# Substitutions in a nanobody against 5-formyltetrahydrofolate cyclo-ligase

The starting design is a 125-residue nanobody that sits with all three CDR loops against a bacterial 5-formyltetrahydrofolate cyclo-ligase. The structures and binding effects described here, however plausible, are computed rather than measured.

Target sequence: MDEVREKKQEIRSEISSFFKSLDSDVLAANTHIIENRLFEFANFLESKIVMLYVNAENEVATDNIIKRAYEYSKIVVLPAFDAAKATMKLMKVDNPDKDLIAGSRGFLEPNPAKCKPVPVDCIDIAIVPGVAMDEKGGRVGSGDGYYDRIIPDLPMTTRKVGLVFEGQLIPQVPMESHDKHVDIIITEKRVIYKI

Starting binder sequence: QVQLVESGGGSVQAGGSLRLSCAASGQTSEIPLMGWFRQAPGKEREGVAALKRYSGDKYYADSVKGRFTVSLDNAKNTVYLQMNSLKPEDTALYYCAAGAPLLGDPLRPDNYDYWGQGTQVTVSA

A model of the two together, with the target as the first chain:
């Protein structure tokens, strides 16, 4: 237990260093490639109600993905985090420049005073962040466990798509019994299906 | 809270170059957007250049495109503005700013929550 958590923390530190060393032009180019791959992915194109995320540090940025999702007339659902209950709530966001507020994590989240909740069973596809992932769909998050709690609540038919740069792929994610997997990974170089 | 400290201003002849620096400290996770603004005497503050820290996207006012380059040293939380081919009309007080808009126009001052004190750039003929 402690060894797995320590290993995950080592991975988080290594990925933080990867991001700190990354040239901003390379970051932008690779981010745009991921964006384009997502919007070429048939399951995403066909989906109407999409769960996206507003990125934290050391995650693939999603502001352009969110903008394009509105341009494609998708219903955008973003997570709000309840630190007291260690849970997340999915909220429909119509105007992200006015409907978001800094949350308990210090990153933008839907303002519950302006946004309506969405049931998890309405989500057609879920786009999930990670600090690191492996090719079997394992992921390392920021350490809060929020996505590990929501992923089991999503319908079995809802694809869980992870976005990471190739440099965030590692040979094997150390896994605890409660950790959950994504189904598909999109990087700037490829789309990976879980076995 | 985020604190911003600009440096690198000064006087230069037309055609010259300057590099401005803006060091950010505090809760920098709250500032996905960093930008440079300028204000000449008697004019409104205008956007010059901006960079989204997490995507790497860069934005420039038409008046400086091709001459100015914004960049980030993420390890130092420092954004730079390289100003080349300077003209007398570039003379202004230059401000570093930081904000959190997701989709808002990165060259609008209304989208920024934190501001530095400014550094003077003077370009003589």
């Amino acid at each position: 237990m402690d060894e797995v958590r320590e290993k995950k923390q080592e991975i988080r530190s290594e990925i933080s260093s990867f991001f700190k060393s990354l040239d901003s032009d390379v970051l932008a180019a690779n981010t745009h490639i991921i964006e384009n791959r997502l919007f070429e992915f048939a399951n995403f194109l066909e989906s109407k109600i999409v769960m996206l995320y507003v990125n934290a540090e050391n995650e693939v940025a999603t502001d352009n993905i969110i903008k394009r999702a509105y341009e494609y007339s998708k219903i955008v659902v973003l997570p709000a985090f309840d630190a007291a209950k260690a849970t997340m709530k999915l909220m429909k966001v119509d105007n992200p420049d006015k409907d978001l507020i800094a949350g308990s994590r210090g990153f933008l989240e839907p303002n519950p005073a302006k946004c309506k909740p969405v049931p998890v069973d309405c989500i057609d596809i879920a786009i999930v962040p990670g600090v690191a992932m492996d090719e079997k769909g394992g992921r390392v998050g920021s350490g809060d466990g929020y996505y590990d709690r929501i992923i089991p609540d999503l319908p079995m038919t809802t694809r869980k798509v992870g976005l990471v740069f190739e440099g965030q792929l590692i040979p094997q994610v150390p896994m605890e019994s409660h950790d959950k997997h994504v189904d598909i990974i999109i990087t700037e170089k490829r789309v990976i299906y879980k076995i | 809270q985020v604190q911003l400290v600009e440096s690198g201003g000064g006087s230069v002849q037309a055609g010259g170059s300057l590099r401005l620096s803006c060091a950010a400290s505090g809760q920098t996770s709250e500032i996905p957007l960093m930008g440079w603004f300028r204000q000449a005497p008697g004019k409104e503050r205008e956007g010059v250049a901006a960079l989204k820290r997490y995507s790497g996207d860069k934005y420039y006012a038409d008046s400086v495109k091709g001459r100015f380059t914004v960049s980030l040293d993420n390890a130092k939380n420092t954004v730079y503005l390289q100003m080349n081919s300077l003209k007398p009309e570039d003379t202004a007080l230059y401000y570093c700013a930081a904000g959190a808009p997701l989709l808002g126009d990165p060259l609008r001052p209304d989208n920024y929550d934190y501001w530095g004190q400014g550094t003077q750039v003077t370009v003589s003929a």

Numbering runs sequentially along each chain and follows no antibody scheme.

In CDR1, S29 rests on target F107. CDR2 is largely polar: K52 and K58 form salt bridges with target D63 and D25, respectively, Y54 lies against target E57, and S55 and D57 supply hydrogen bonds. In CDR3, L102 settles among target V54, D63, I66 and L100, while the backbones of L103 and G104 hydrogen-bond to target D97.

Each design is built from the best one so far, called the parent, and compared with it.

## A100M

The predicted affinity conferred by A100M trails far behind that of the parent. This CDR3 alanine only grazes target L108, and with methionine the binder has no reliably modelled placement. The longer side chain may not fit, though there are no new contacts to confirm this. Alanine stays.

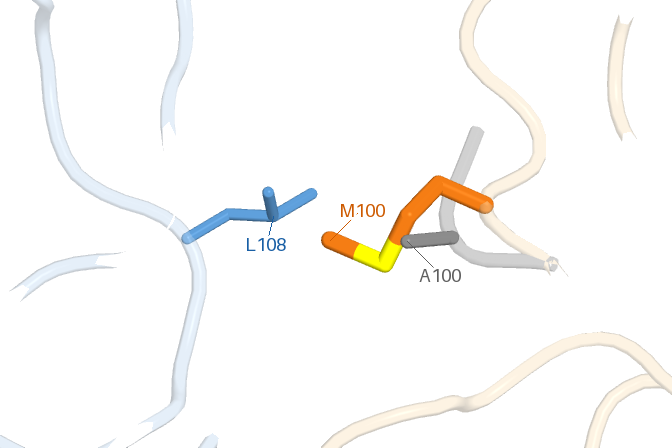
A100M overlaid on the parent's pose near target L108, with the old side chain in gray, the new one in orange and target residues in blue. Only one of the repeated predictions is pictured each time, with dashes for its possible hydrogen bonds; the text counts only contacts that most of the models share.

## Y54A

Versus the parent, the Y54A variant is predicted to be much the weaker binder. The CDR2 tyrosine lies against target E57, and once it is cut back to a methyl group, the binder's position becomes uncertain. The broad ring probably supplies packing that alanine cannot, and the substitution is dropped.

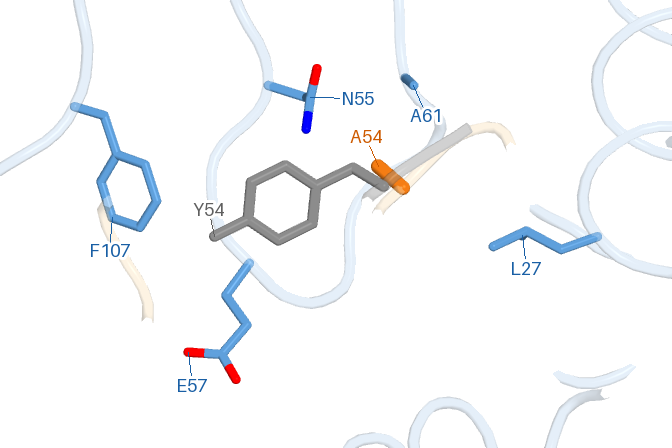
Y54A overlaid on the parent's pose, with target L27, N55, E57, A61 and F107.

## S29A and L102A

With S29A and L102A, the computed affinity of the binder for the target falls sharply. In the parent, S29 touches target F107, and L102 occupies the mostly hydrophobic patch around target V54, I66 and L100. The variant yields no trustworthy pose. Losing the leucine's bulk is a plausible cause, but this design cannot separate the two substitutions. Neither is kept.

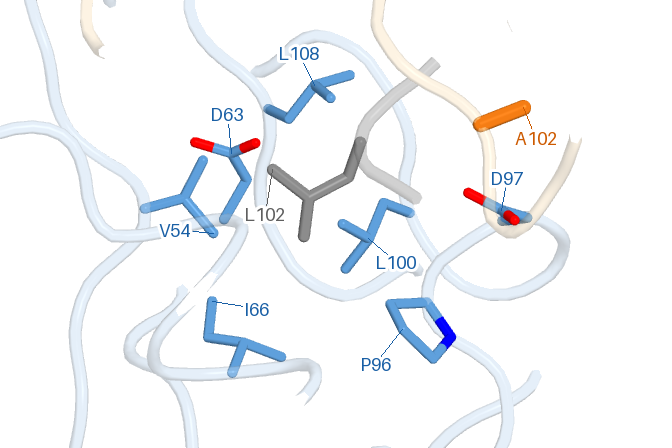
L102A overlaid on the parent's pose, among target residues including V54, D63, I66 and L100.

## Y54N

Provided Y54N is present, the binder's hold on the target is expected to loosen greatly. Asparagine can form hydrogen bonds, but has much less surface than the tyrosine that leans on target E57, and again no dependable placement emerges. Together with Y54A, this suggests that the ring's size or shape matters. The starting design remains the parent.

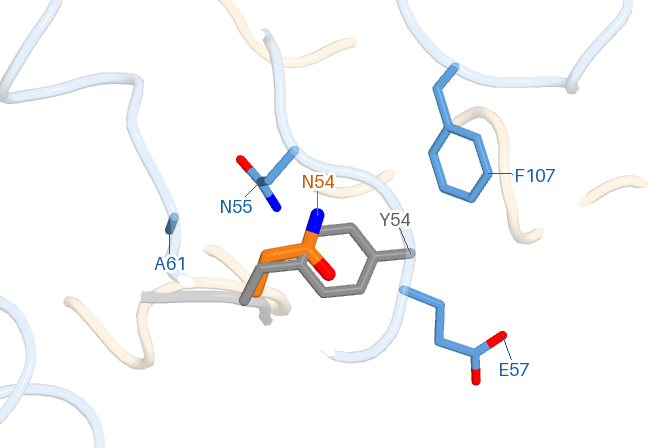
Y54N beside target N55, E57, A61 and F107.

## I31R

The predicted binding outcome for I31R, compared with the parent, is a gain. Neither isoleucine nor arginine makes a lasting target contact from this CDR1 position, so direct contacts do not explain it.

Elsewhere, binder S29 gains a hydrogen bond to the backbone of target G106, E30 meets target A102, and P101 meets target D97, while L103 leaves target D63. The arginine may act indirectly, by altering how the loops sit. This design becomes the parent.

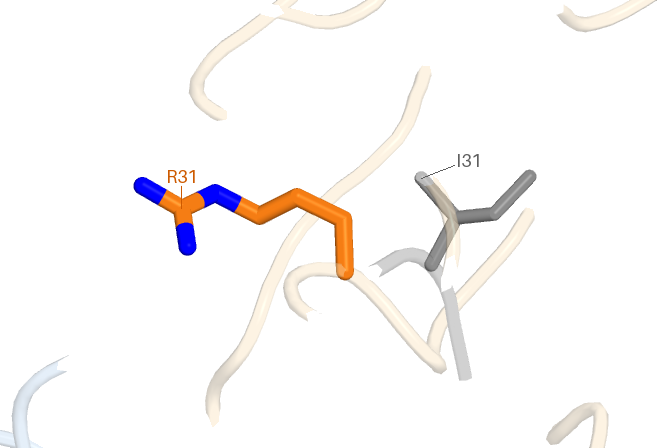
I31R, with no target residue near enough to be drawn.

## G104K

Should G104K be made, modelled recognition of the target continues essentially unaltered. This CDR3 position trades a backbone hydrogen bond to target D97 for packing against the same residue, with no salt bridge despite the opposite charges. The contacts that arrived with I31R also disappear. Gains and losses may roughly cancel, and the parent keeps its glycine.

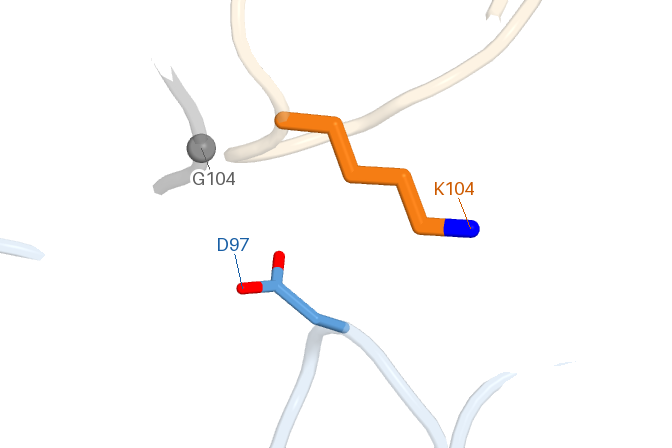
G104K next to target D97.

## D57G

The computed affinity with D57G falls far short of the parent's. This CDR2 aspartate sits near the like charge of target D63, but also hydrogen-bonds to target N64. Glycine gives up both and merely brushes target A28. Binder L103 regains target D63, but S29 loses its bond to target G106, and CDR3 loses packing against target D97.

The bond to N64, or the firmer backbone of a non-glycine residue, seems to outweigh any repulsion. D57 is retained.

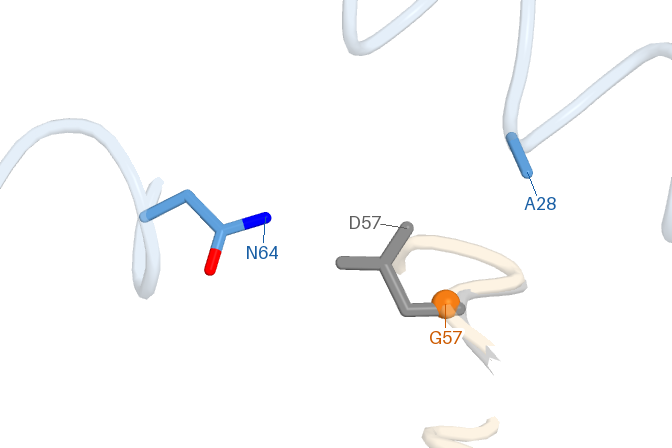
D57G with target A28 and N64.

## G104D

Against the parent, the G104D variant is modelled as a far weaker binder. The glycine's backbone bonds to target D97, whereas the variant cannot be placed with confidence. Since lysine is tolerated here, simply having a side chain is unlikely to be the problem. Repulsion between neighbouring carboxylates fits both results better. The parent is unchanged.

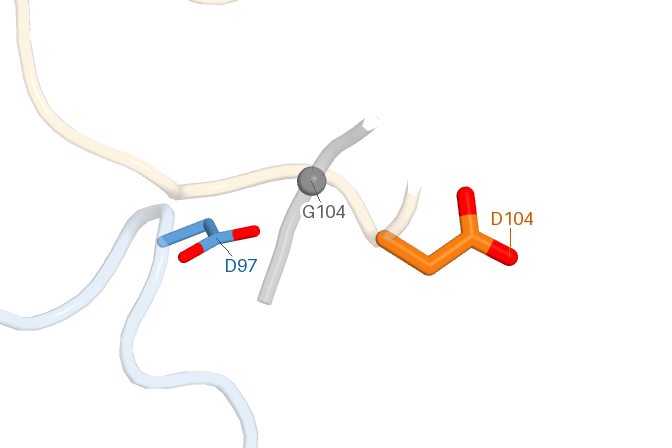
G104D overlaid on the parent's pose beside target D97.

## P32Y

With P32Y, the binder's predicted affinity rises. The CDR1 proline has no consistent target contact, but tyrosine reaches target V54 and L108 and hydrogen-bonds to the backbone of target N55. Relative to the parent, binder L102 also gains packing against target V54, and L103 shifts its packing from target D97 to D63.

Tyrosine probably suits this spot because it offers a ring for the hydrophobic side chains and a hydroxyl for the nearby backbone. P32Y is carried forward with I31R.

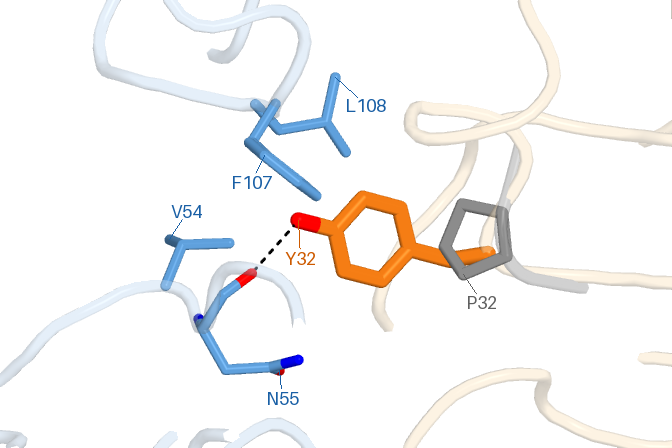
P32Y among target V54, N55, F107 and L108.

## S55D

Once S55D is present, the binder's grip is predicted to loosen markedly. This CDR2 position keeps its backbone hydrogen bond with target A28 and even adds packing against target T31 and A61. However, it brings another negative charge close to target D63, and although binder D57 no longer crowds that residue, the new repulsion probably costs more than the packing returns. Serine stays.

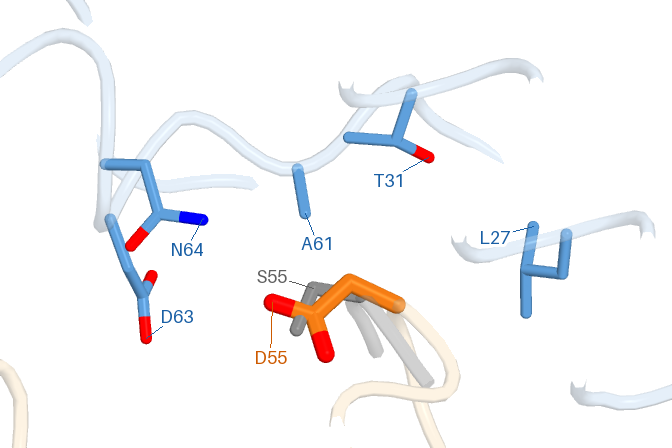
S55D with target L27, T31, A61, D63 and N64.

## R53I and A100P

The computed binding outcome for R53I with A100P is a large loss relative to the parent. In CDR2, R53 has no stable contact, and isoleucine only skims target L27. In CDR3, proline presses on target L108 more fully than alanine does. Meanwhile, binder Y32 gives up target V54 and L108 for F107, and Y54 loses its packing against target N55.

Proline may displace Y32 or reshape CDR3, but the loss cannot be assigned to either substitution alone. Both are set aside.

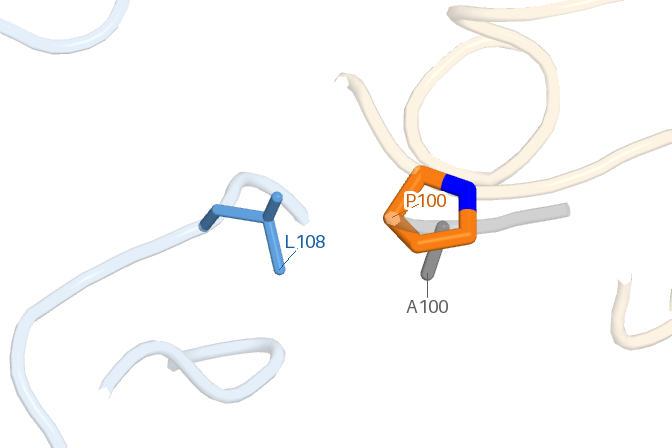
A100P beside target L108.

## E30S and L103T

Should E30S and L103T be made together, recognition of the target is predicted to improve. In CDR1, serine keeps the glutamate's contact with target A102, adds target L108, and forms a backbone-to-backbone hydrogen bond with target G106.

In CDR3, threonine gives up the leucine's contacts with target D63 and Y70 but keeps those with K67 and P96. It also supplements the backbone bond to target D97 with a side-chain hydrogen bond. Binder A100 now rests against target L108.

The smaller serine may let CDR1 approach more closely, and threonine's hydroxyl suits a carboxylate partner. Either or both could account for the gain, and both enter the parent.

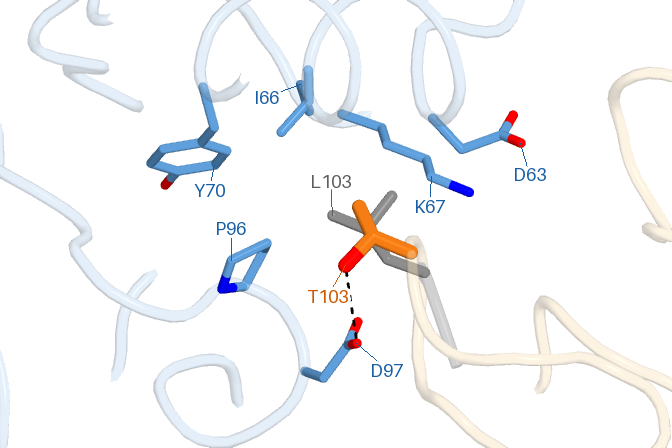
L103T among target residues including K67, Y70, P96 and D97.

## Y32L

The modelled affinity conferred by Y32L lies far below that of the parent. Leucine still touches target L108, but loses the tyrosine's packing against target V54 and its bond to the N55 backbone. Binder S30 also leaves target A102, while L102 picks up target I66. Hydrophobicity alone appears insufficient without tyrosine's reach and hydrogen bonding, so Y32 stays.

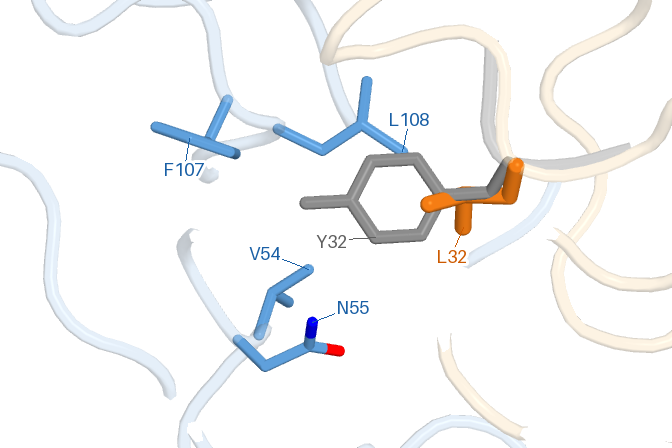
Y32L with target V54, N55, F107 and L108.

## L102G

Versus the parent, the L102G variant is expected to be the weaker binder. Leucine contacts target V54, D63, L100 and L108 and bonds through its backbone to target D97, whereas glycine hardly reaches D97. Binder A100 and P101 also lose their former packing.

New contacts, from Y32 to target L108, P101 to target D63 and T103 to target K67, apparently cannot make up for the vacated hydrophobic patch. The parent stands.

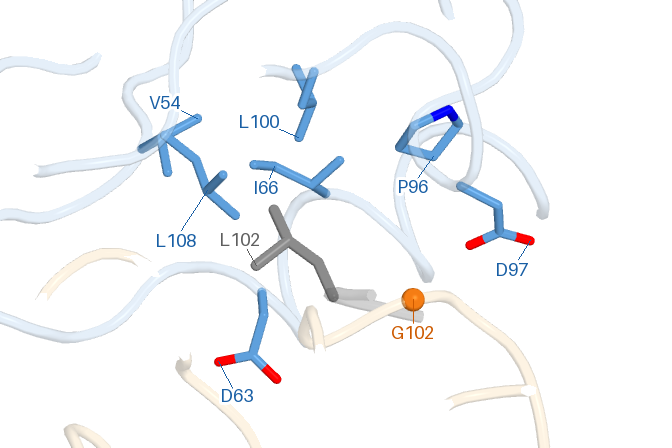
L102G among target residues including V54, D63, D97, L100 and L108.

## L102S

With L102S, predicted affinity falls. Like glycine, serine loses the leucine's packing and backbone hydrogen bond, leaving a glancing contact with target D97. Binder P101 moves from target D97 to L108, which A100 leaves, and T103 settles against target D97. A small polar side chain seems a poor replacement for nonpolar bulk, and leucine is kept.

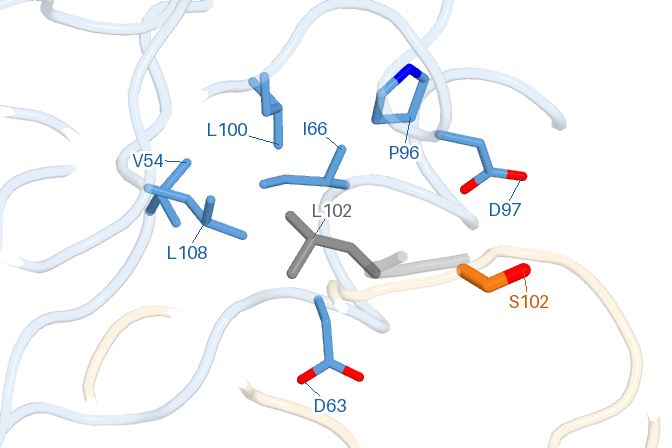
L102S with target residues including V54, I66, D97, L100 and L108.

## S30R and L102M

Provided S30R and L102M are both present, the binder's modelled hold loosens greatly. Arginine keeps the serine's contacts with target A102 and L108 but loses the backbone bond with target G106. Methionine retains target V54, D63 and the backbone bond to D97, while exchanging target L100 and L108 for I66. Binder A100 loses target L108, and Y54 gains target E57.

A disturbed CDR1 backbone or a poorer fit of the unbranched methionine could be responsible, but neither substitution is tested alone. Neither is adopted.

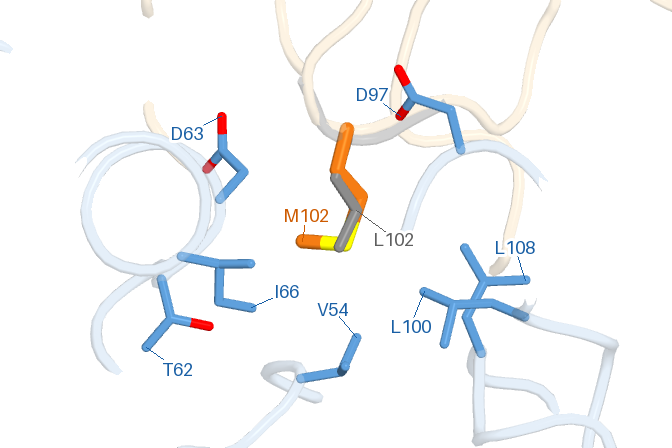
L102M among target residues including V54, D63, I66, L100 and L108.

## The resulting design

The best design carries E30S, I31R, P32Y and L103T, and is predicted to bind far better than the starting design, with a confidently modelled interface.

Final binder sequence: QVQLVESGGGSVQAGGSLRLSCAASGQTSSRYLMGWFRQAPGKEREGVAALKRYSGDKYYADSVKGRFTVSLDNAKNTVYLQMNSLKPEDTALYYCAAGAPLTGDPLRPDNYDYWGQGTQVTVSA

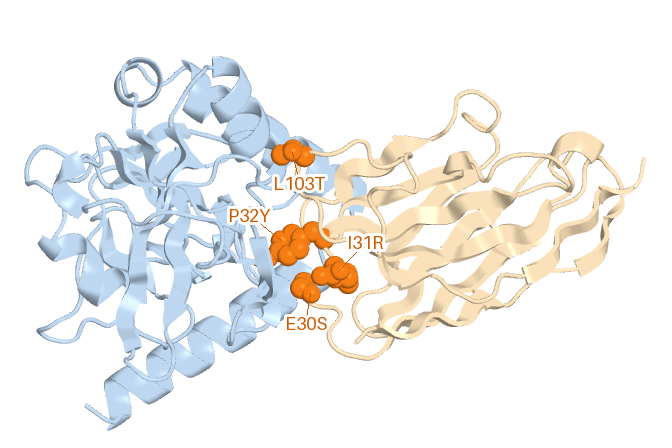
The whole final complex, with the target in pale blue, the binder in pale orange and the side chains changed by E30S, I31R, P32Y and L103T as orange spheres.

## What this target wants from a binder

The predictions favor covering the hydrophobic surface around target V54 and L108 from both CDR1 and CDR3. At binder position 32 that means tyrosine, which packs and hydrogen-bonds at once, and at 102 it means leucine. Around them, the predictions favor S30 and T103, tested as a pair, which bond to target G106 and D97, respectively. Arginine at binder position 31 also helps, apparently indirectly.

In CDR2, the preference is for an aromatic ring at 54 and a hydrogen-bonding aspartate at 57. Binder K52 and K58 pair with acidic target residues in both the starting and final designs, although neither is varied.

The predictions argue against adding acidic side chains at binder positions 55 and 104, near target D63 and D97, and against shrinking binder Y32, Y54, D57 or L102. Binder position 100 is best left as alanine, since both designs that change it are predicted to bind much more weakly.